# Designing an antibody Fv against a Solimonas DUF1161 protein

A surface that mixes charged side chains with small residues and leucines poses a chemical problem: a binder must cover the nonpolar patches without leaving buried charges or backbone groups unpaired. The site on this DUF1161 domain-containing protein from Solimonas is such a surface, made of helix, strand and loop.

Target sequence: MRHILLGTVLATMATPALPAKACEELGAEISAKIEAKGIRGYSLRLVPAAQVGDQTVVGSCESGAMKLVYRRQ

Starting Fv: VH: EVQLVQSGAEVKKPGESLKISCKGSGYTFTSYAIGWVRQMPGKGLEWMGIIYLDDSDTRYSPSFQGQVTISADKSISTAYLQWSSLKASDTAMYYCARQNFGSAQFGFDIWGQGTMVTVSS VL: DIQMTQSPSTLSASVGDRVTITCRASQSVLGARAWYQQRPGKAPKLLIYKFSTRASGVPSRFSGSGSGTEFTLTISSLQPDDFATYYCQHYNFYNKRTTFGQGTKVEIK

The two are predicted to dock like this:
């Protein structure tokens, strides 16, 4: 069956998720503000909104689908 | 003018210690960070680590952790790179560079002229 | 850590040529991007930061583009002073570490 084989191959191939340019620019702006305050013991990560849980959100991009989460270290 | 001026070239033998310097002028030294970059003869740039001059927090590349010490003397606007026991494989050009955090830059916007370190028997 | 791979490693070009250098990150990690020029015997010089912003005093023939794992430096019309080695940089927002690409040497044809 042709469309089952084609669909299965395309659907099962993992494609790496790439950050959108807007998310990377927002992350850079937020990191610059944090570090301008002399804070360097932190991490900043981009996560899907469904995976945020109780993490601290400092930014949102991709129409809310992606969140920038902050953690002091 | 904003400058980073490094100490002069060094010729050393294996096992000797060395401390090279990077003096900043023309700007508020403690408002920025100083990174150190190695360039082996004929090779590319390798980030070694960085010191934040406001609180002296230091961070190292995994390749250089435990191999060198990065430090600073804020009273004379000077950062240092130091080896306790040099190896022949430490022969390289060493640059210091200022990391600019303003307006989300994070690039190294000012570079020293480099310090050539030669380690040979 | 992220490995940054530049292509090509060396290129030969003539004055007036359009030159494109590509940098590819081994992983998709949130971070800042920059490009540097190093002329023979000289210290590196910042050309582009934040993907596409030209540093002060950098001619408009230099431009940066791209996002994610791939970004490029373009020289629209190569000049005699542009024969140099170019390096890309990634600054990782998670661990605050810097990685340079291996360099691209632009030589006169």
């Amino acid at each position: 069956m042709r469309h089952i084989l084609l669909g299965t191959v395309l659907a099962t191939m993992a494609t790496p998720a790439l950050p959108a340019k807007a998310c990377e620019e927002l992350g850079a702006e937020i990191s610059a503000k944090i570090e301008a305050k002399g804070i360097r013991g932190y991490s900043l990560r981009l996560v899907p909104a469904a995976q945020v849980g109780d993490q601290t959100v400092v930014g949102s991009c991709e129409s809310g689908a992606m969140k920038l989460v902050y953690r002091r270290q | 003018e904003v400058q980073l001026v490094q100490s002069g070239a060094e010729v050393k033998k294996p096992g000797e210690s060395l401390k090279i310097s990077c003096k900043g002028s023309g700007y508020t030294f403690t408002s920025y960070a100083i990174g150190w970059v190695r360039q082996m003869p004929g090779k590319g740039l390798e980030w070694m680590g960085i010191i934040y001059l406001d609180d002296s927090d230091t961070r190292y590349s995994p390749s250089f952790q435990g191999q060198v010490t990065i430090s600073a003397d804020k009273s004379i606007s000077t950062a240092y790179l130091q080896w306790s026991s040099l190896k022949a494989s430490d022969t390289a050009m060493y640059y210091c560079a200022r990391q600019n955090f303003g307006s989300a830059q994070f690039g190294f916007d000012i570079w020293g002229q480099g310090t050539m370190v030669t380690v040979s028997s | 850590d992220i490995q940054m791979t530049q292509s090509p490693s060396t290129l030969s070009a003539s004055v007036g040529d359009r030159v494109t250098i590509t940098c590819r990150a081994s992983q998709s990690v949130l971070g800042a991007r920059a490009w540097y020029q190093q002329r023979p015997g000289k210290a590196p010089k910042l050309l582009i930061y934040k993907f596409s912003t030209r540093a002060s005093g950098v001619p408009s023939r230099f431009s940066g583009s791209g996002s994610g794992t791939e970004f490029t430096l373009t020289i629209s019309s190569l000049q005699p002073d542009d024969f140099a080695t170019y390096y890309c940089q990634h600054y990782n927002f998670y661990n605050k570490r810097t990685t340079f690409g291996q360099g691209t040497k632009v030589e006169i044809k």

All structures and binding effects described here were predicted computationally, not measured. Antibody residues are labelled heavy or light and numbered sequentially along each chain. The starting Fv, which had no reliably modelled binding position, served as the first lead, and each candidate was made from the current lead and compared with it.

## Light-chain loops and CDR-H3

Candidate 1 combined light p.Val29Ser in CDR-L1 with light p.Lys96Gly in CDR-L3, and predicted binding was reduced. Neither it nor its parent docked convincingly, so contacts could not explain the difference. The starting Fv remained the lead.

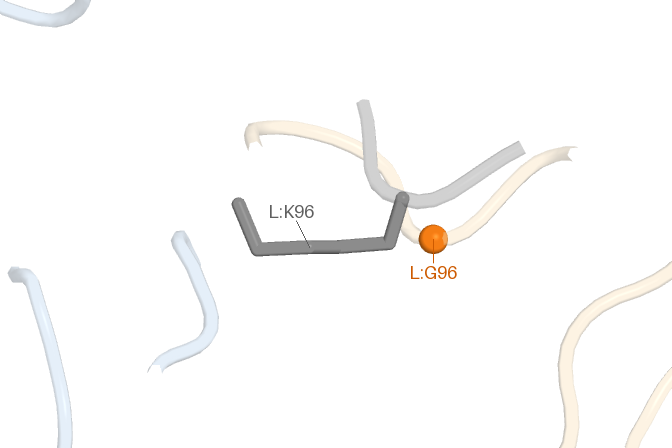
Light p.Lys96Gly, with the old binder laid onto the new pose and no target residue near enough to draw; close-ups show old side chains in gray, new ones in orange and target residues in blue. Throughout, dashed lines are the polar contacts of just the one model drawn; some don't hold up in repeat predictions, and the text doesn't count them.

Candidate 2 carried heavy p.Gly102Arg in CDR-H3, which improved predicted binding. A credible complex emerged, with the arginine lying against target Ala36 and hydrogen bonding to its backbone. The long side chain probably offered a foothold that glycine could not. This became the current lead.

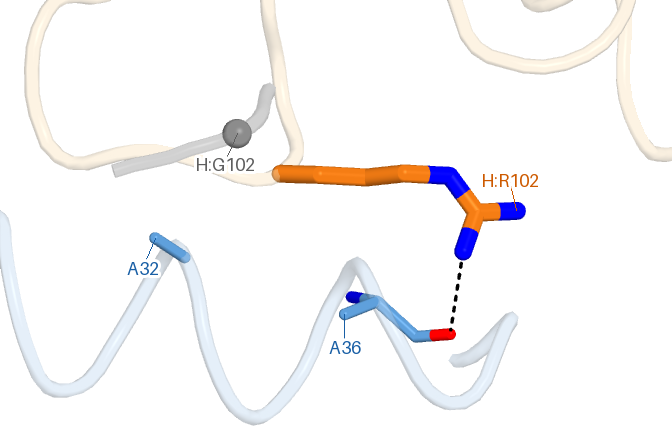
Heavy p.Gly102Arg with target Ala32 and Ala36.

## CDR-L3 and the target strand

With light p.Tyr94Met, candidate 3 left predicted binding essentially unchanged. Tyrosine had rested on target Ser43 and Arg45, whereas methionine kept only the Arg45 contact. The aromatic ring therefore seemed dispensable, although methionine offered no advantage and was not adopted.

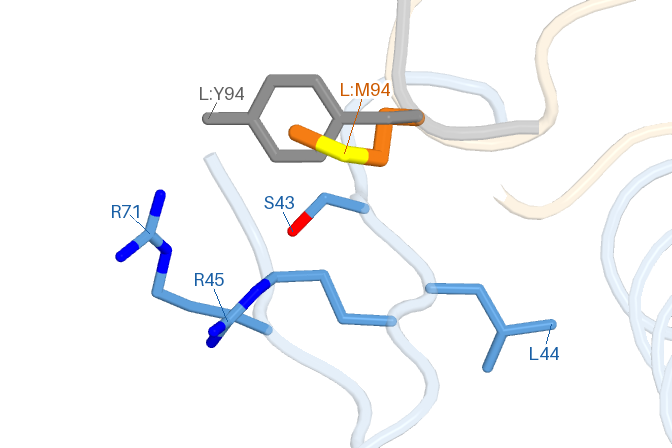
Light p.Tyr94Met with target Ser43, Leu44, Arg45 and Arg71.

Candidate 4 brought together heavy p.Tyr52Asn, light p.Phe93Val and light p.Tyr94Arg; the predicted effect was negative. The lead had used heavy Tyr52 in CDR-H2 against target Arg40, light Phe93 against target Gly27 and Ala28, and light Tyr94 against the strand. The discarded variant had no dependable pose. Lost aromatic surface or a positive charge beside target Arg45 could each have contributed.

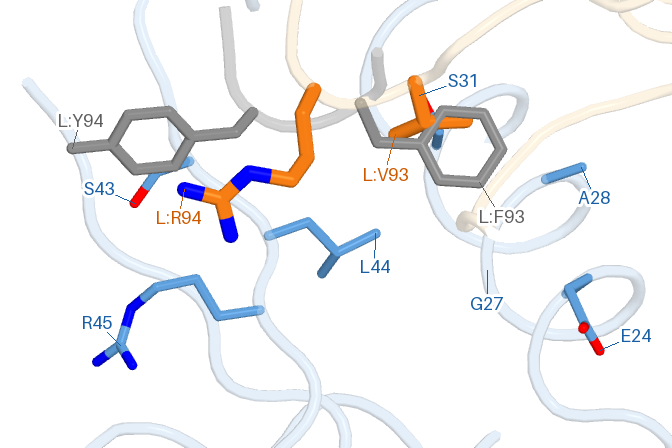
Light p.Phe93Val and p.Tyr94Arg with target Gly27, Ala28, Ser43 and Arg45.

Heavy p.Ala104Gly and light p.Lys96Arg, in candidate 5, left predicted binding about the same. Heavy Ala104 had packed against target Ala28 and Glu29, while glycine only grazed Ala28 and Ala32. Light Arg96 kept lysine's hydrogen bond to the target Tyr42 backbone and added one to that of Arg40, and light Phe93 gained a backbone hydrogen bond with target Leu44. Gains and losses may have cancelled. The lead stood.

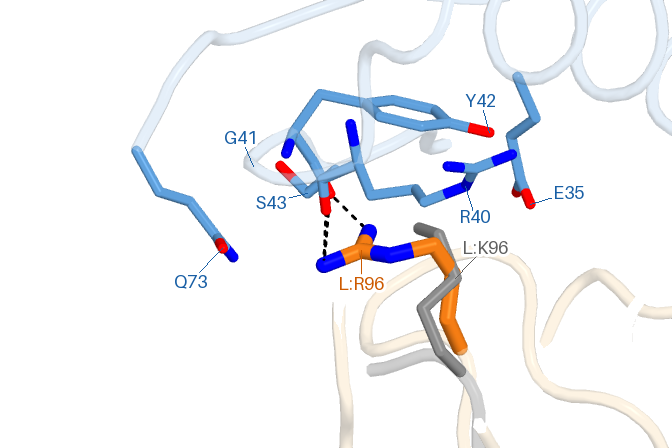
Light p.Lys96Arg with target Arg40, Gly41 and Tyr42.

Candidate 6 introduced light p.Tyr94Asp, and predicted binding improved. Aspartate preserved the contacts with target Ser43 and Arg45 and added a hydrogen bond to the Leu44 backbone. A short polar residue apparently suited the strand edge, and its negative charge may have complemented Arg45, although no salt bridge was modelled. It was carried forward.

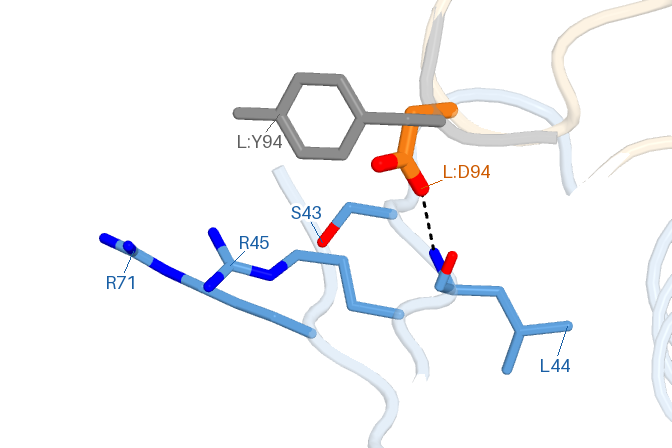
Light p.Tyr94Asp with target Ser43, Leu44, Arg45 and Arg71.

## CDR-L1 and the surrounding loops

In candidate 7, heavy p.Asp55Trp, heavy p.Arg102Pro and light p.Leu30Glu greatly reduced predicted binding. In the lead, heavy Asp55 formed a salt bridge with target Arg40, heavy Arg102 lay on target Ala36, and light Leu30 nestled against target Glu24, Leu44 and Leu68. The variant could not be placed reliably and was dropped. Putting a carboxylate among leucines and beside another glutamate was plausibly costly, but so was removing the salt bridge.

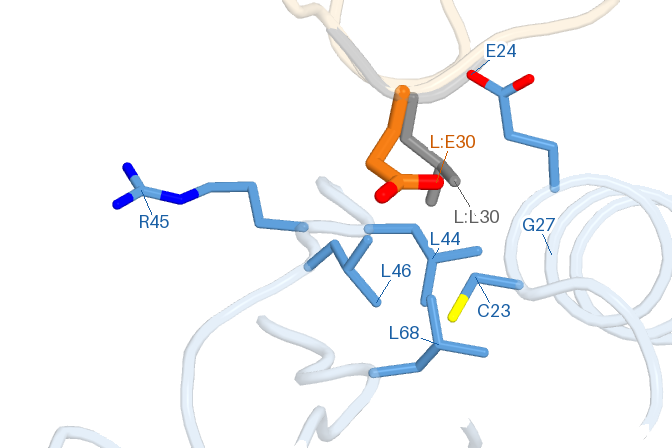
Light p.Leu30Glu, laid onto the earlier design's pose, with target Glu24, Leu44, Leu46 and Leu68.

Candidate 8 paired heavy p.Arg102Gly with light p.Asp94Gln, to negative predicted effect. Glycine only brushed target Ala32 and Ala36, and glutamine retained target Arg45 but lost Ser43 and the hydrogen bond to Leu44. New light-chain contacts, from Phe51 to target Glu25, Gly68 to target Glu24 and Tyr91 to target Glu35, apparently did not compensate. The lead kept its arginine and aspartate.

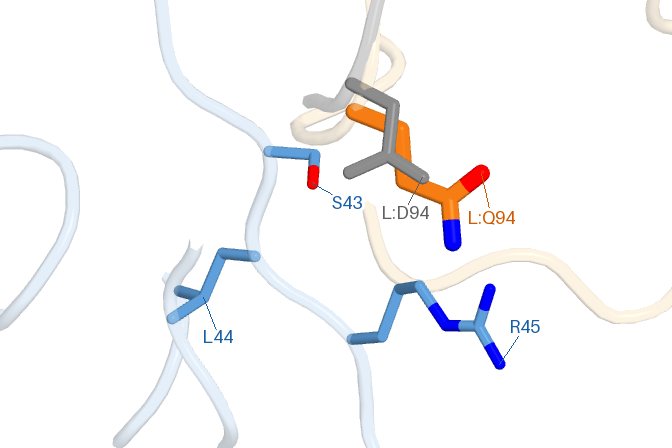
Light p.Asp94Gln with target Ser43, Leu44 and Arg45.

Predicted binding fell sharply in candidate 9, which carried light p.Leu30Asn and p.Gly31Ala. No trustworthy complex remained, and both were rejected. Asparagine would cover the target leucines poorly, consistent with the glutamate variant at that position. However, light Gly31, though only glancing off target Glu24, may have allowed a loop shape that alanine disfavored.

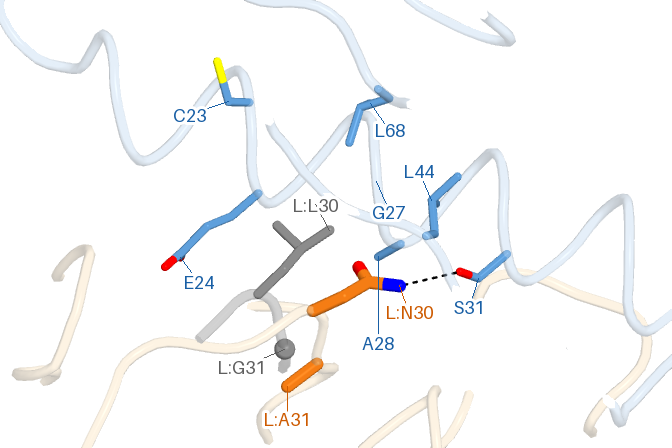
Light p.Leu30Asn and p.Gly31Ala with target Glu24, Gly27, Leu44 and Leu68.

Candidate 10 combined heavy p.Arg59Leu, p.Phe101Met and p.Ser103Ile with light p.Tyr91Ser. Predicted binding was reduced, the pose became uncertain, and the lead was retained. Heavy Phe101 had packed against target Glu35 and Arg40, while the other replaced residues made only marginal contact. Loss of that ring was a reasonable suspect, though it was not isolated here.

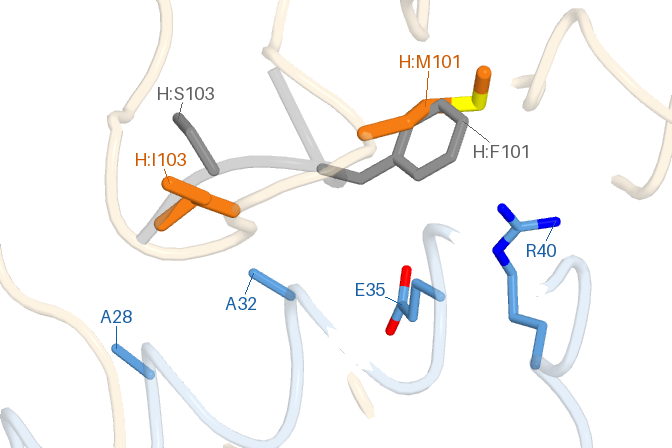
Heavy p.Phe101Met and p.Ser103Ile, laid onto the earlier design's pose, with target Ala32, Glu35 and Arg40.

For candidate 11, light p.Gly31Asp and p.Phe93Trp had a strongly negative predicted effect. Docking was again unresolved, and neither was kept. Aspartate at light position 31 could have repelled target Glu24, while tryptophan may have been too large where light Phe93 had fitted against target Gly27 and Ala28.

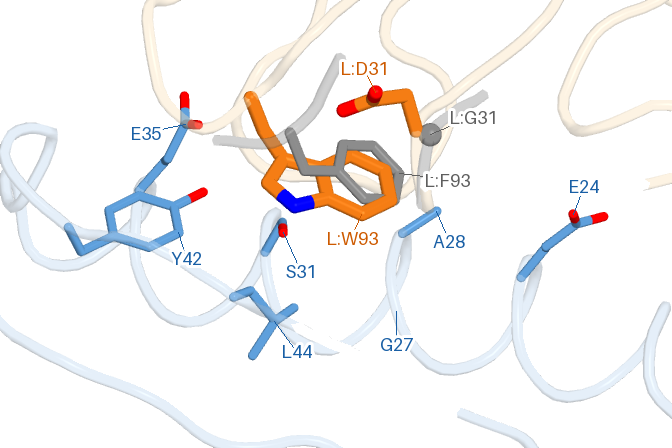
Light p.Phe93Trp and p.Gly31Asp with target Glu24, Gly27, Ala28 and Leu44.

Light p.Ala32Val and p.Arg97Gln gave candidate 12 improved predicted binding. Valine just reached target Glu24 and Ala28, where alanine had made no consistent contact, and light Lys50 came to rest on target Glu25. Light position 97 had no stable target contact before or after. These small differences explained the gain only in part, and both substitutions entered the lead.

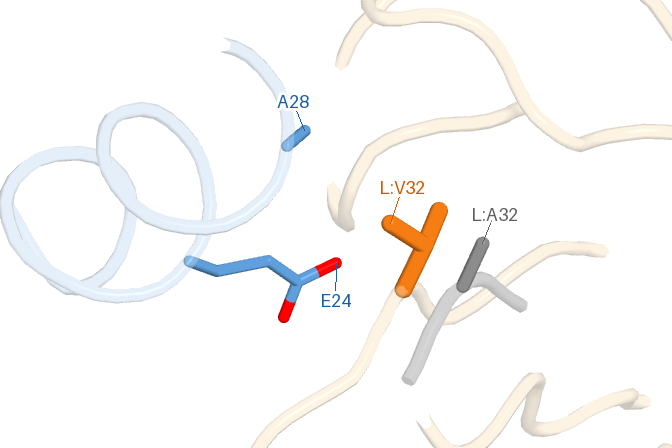
Light p.Ala32Val with target Glu24 and Ala28.

## The target helix and the Arg40 loop

Candidate 13 tested heavy p.Asp54Trp alone, and predicted binding was reduced. A salt bridge with target Arg40 gave way to packing against Gly38 and Arg40. Heavy Asp57 took up a salt bridge instead, but heavy Arg59 came close to the like-charged Arg40, and light Lys50 lost target Glu25. Charge pairing seemed more valuable here than bulk, and heavy Asp54 stayed.

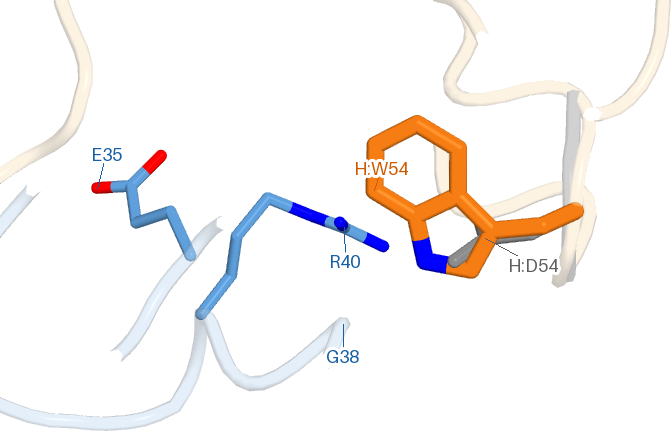
Heavy p.Asp54Trp, with the old binder laid onto the new pose, beside target Glu35, Gly38 and Arg40.

Candidate 14 joined heavy p.Ala104Gly to light p.Phe93His, and the predicted effect was positive. Histidine kept phenylalanine's packing on target Gly27 and Ser31, exchanged Ala28 for Leu44, and hydrogen bonded to Ser31. Glycine again loosened contact with the helix, and the contacts of heavy Phe106 with target Ala32 and light Lys50 with target Glu25 disappeared. A compact polar ring plausibly suited the serine, although histidine was never tested alone. Both substitutions were kept.

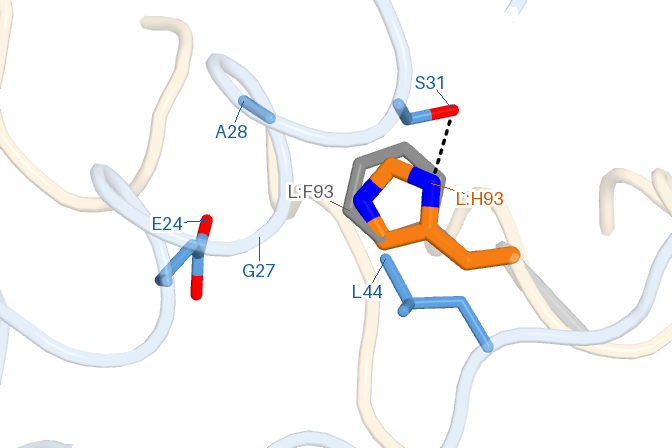
Light p.Phe93His with target Gly27, Ala28, Ser31 and Leu44.

Candidate 15 carried heavy p.Tyr52Asn, p.Arg59Tyr, p.Phe101Trp and p.Phe106Leu, which together reduced predicted binding severely. In the lead, heavy Tyr52 and, marginally, Arg59 had met target Arg40; heavy Phe101 had covered target Glu35, and heavy Phe106 target Ala28 and Ser31. Removing or enlarging so many rings may have spoiled the fit, but without a credible pose the cause stayed open. The lead was unaltered.

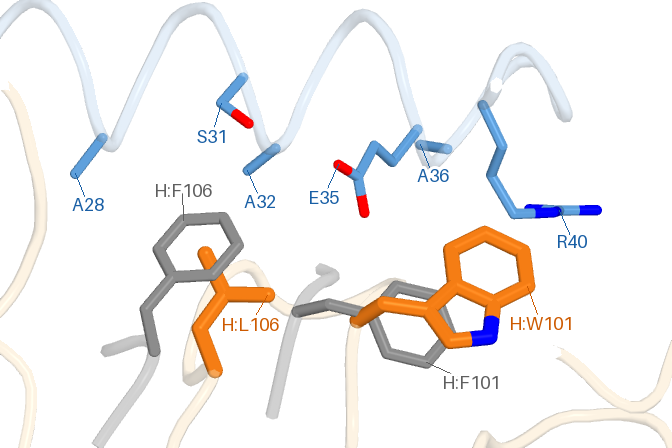
Heavy p.Phe101Trp and p.Phe106Leu with target Ala28, Ser31, Glu35 and Arg40.

In candidate 16, heavy p.Ala33Trp and p.Gln99Asp accompanied light p.Ser52Asn and p.Lys96Arg, and predicted binding improved. Neither heavy position made lasting target contact, and light position 52 still only skimmed target Lys21. Light Arg96 gave up lysine's salt bridge with target Glu35 but hydrogen bonded to the Arg40 and Tyr42 backbones and to Gln73. Heavy Tyr52 now packed on and hydrogen bonded to target Glu35, while several light-chain contacts shifted or were lost. Since arginine had brought no net gain in candidate 5, its value may have depended on context. The whole set was carried forward.

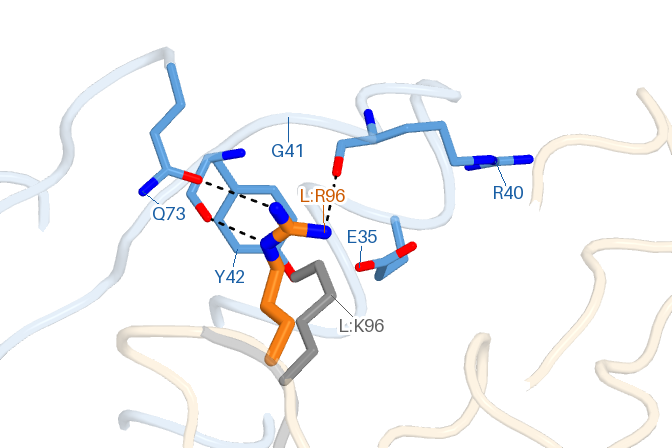
Light p.Lys96Arg with target Glu35, Arg40, Tyr42 and Gln73.

Heavy p.Phe101Thr, in candidate 17, reduced predicted binding. Threonine still touched target Glu35, but heavy Tyr52 lost its contacts with that residue and heavy Asp54 lost its salt bridge with target Arg40. New packing of heavy Trp33 on Arg40 did not make up the deficit. The ring appeared to help organize its neighbors, and phenylalanine was retained.

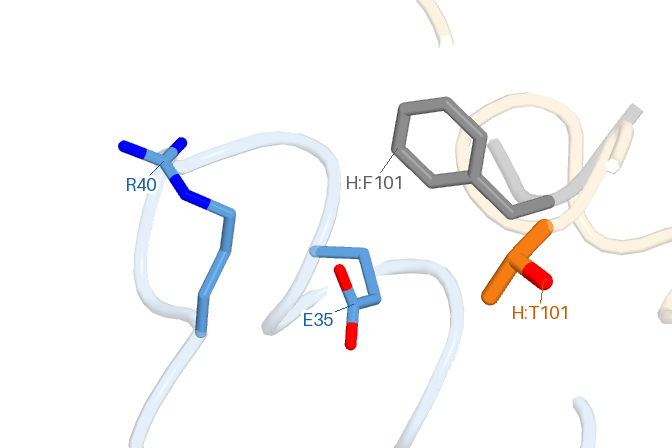
Heavy p.Phe101Thr with target Glu35 and Arg40.

Candidate 18 combined heavy p.Asp57Ala, p.Asn100Asp and p.Phe101Tyr, with a positive predicted effect. Alanine packed on target Arg40 as aspartate had, heavy position 100 remained without a regular target contact, and tyrosine kept the ring on target Glu35. The contacts thus did not explain the improvement. These substitutions passed into the lead.

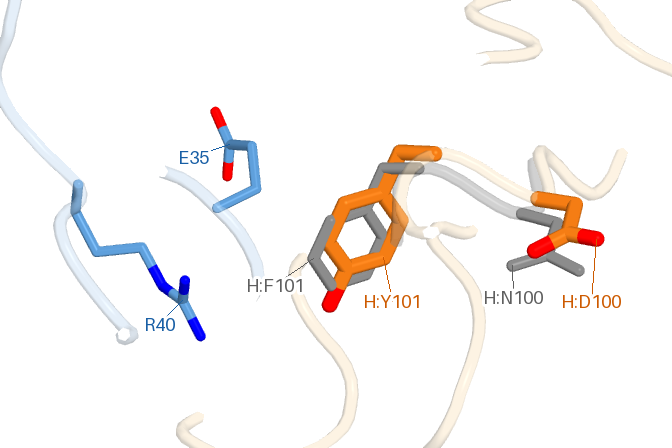
Heavy p.Phe101Tyr and p.Asn100Asp with target Glu35 and Arg40.

## The complete interface

Candidate 18 was the best design overall, accumulating the substitutions of candidates 2, 6, 12, 14, 16 and 18. Its interface was modelled with confidence, and its predicted binding was far better than that of the starting Fv.

Final Fv: VH: EVQLVQSGAEVKKPGESLKISCKGSGYTFTSYWIGWVRQMPGKGLEWMGIIYLDDSATRYSPSFQGQVTISADKSISTAYLQWSSLKASDTAMYYCARDDYRSGQFGFDIWGQGTMVTVSS VL: DIQMTQSPSTLSASVGDRVTITCRASQSVLGVRAWYQQRPGKAPKLLIYKFNTRASGVPSRFSGSGSGTEFTLTISSLQPDDFATYYCQHYNHDNRQTTFGQGTKVEIK

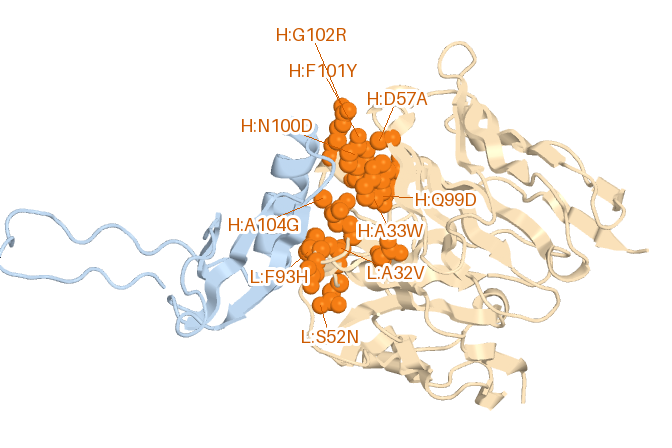
The final complex, with the target in pale blue, the binder in pale orange and side chains that differ from the start as orange spheres.

## What the target asks of a binder

Around target Arg40 and Glu35, the predictions favored acids and medium-sized rings. Heavy Asp54 and Asp55 formed salt bridges with Arg40, heavy Tyr52 hydrogen bonded to Glu35, and phenylalanine or tyrosine at heavy position 101 packed against it. Heavy Arg102 helped establish a pose, although it was not among the final contacts.

Along the target strand and adjoining loop, they favored hydrogen-bonding residues. Light His93 and Asp94 paired with the target Leu44 backbone and bonded to target Ser31 and Ser43, respectively, while light Arg96 reached the target Arg40 and Tyr42 backbones. Nearby, hydrophobic light Leu30 covered target Leu44, Leu46 and Leu68. On the helix, light Val32 met target Ala28, heavy Phe106 met target Ser31, and light Arg33 and Phe51 engaged target Glu24 through a salt bridge and packing.

The clearest changes to avoid, each predicted to be harmful alone, were tryptophan at heavy position 54 and threonine at heavy position 101. On the weaker evidence of combined substitutions, the predictions also argued against polar replacements for light Leu30, any side chain at light position 31, tryptophan at light position 93, arginine at light position 94 and loss of the heavy Tyr52 ring.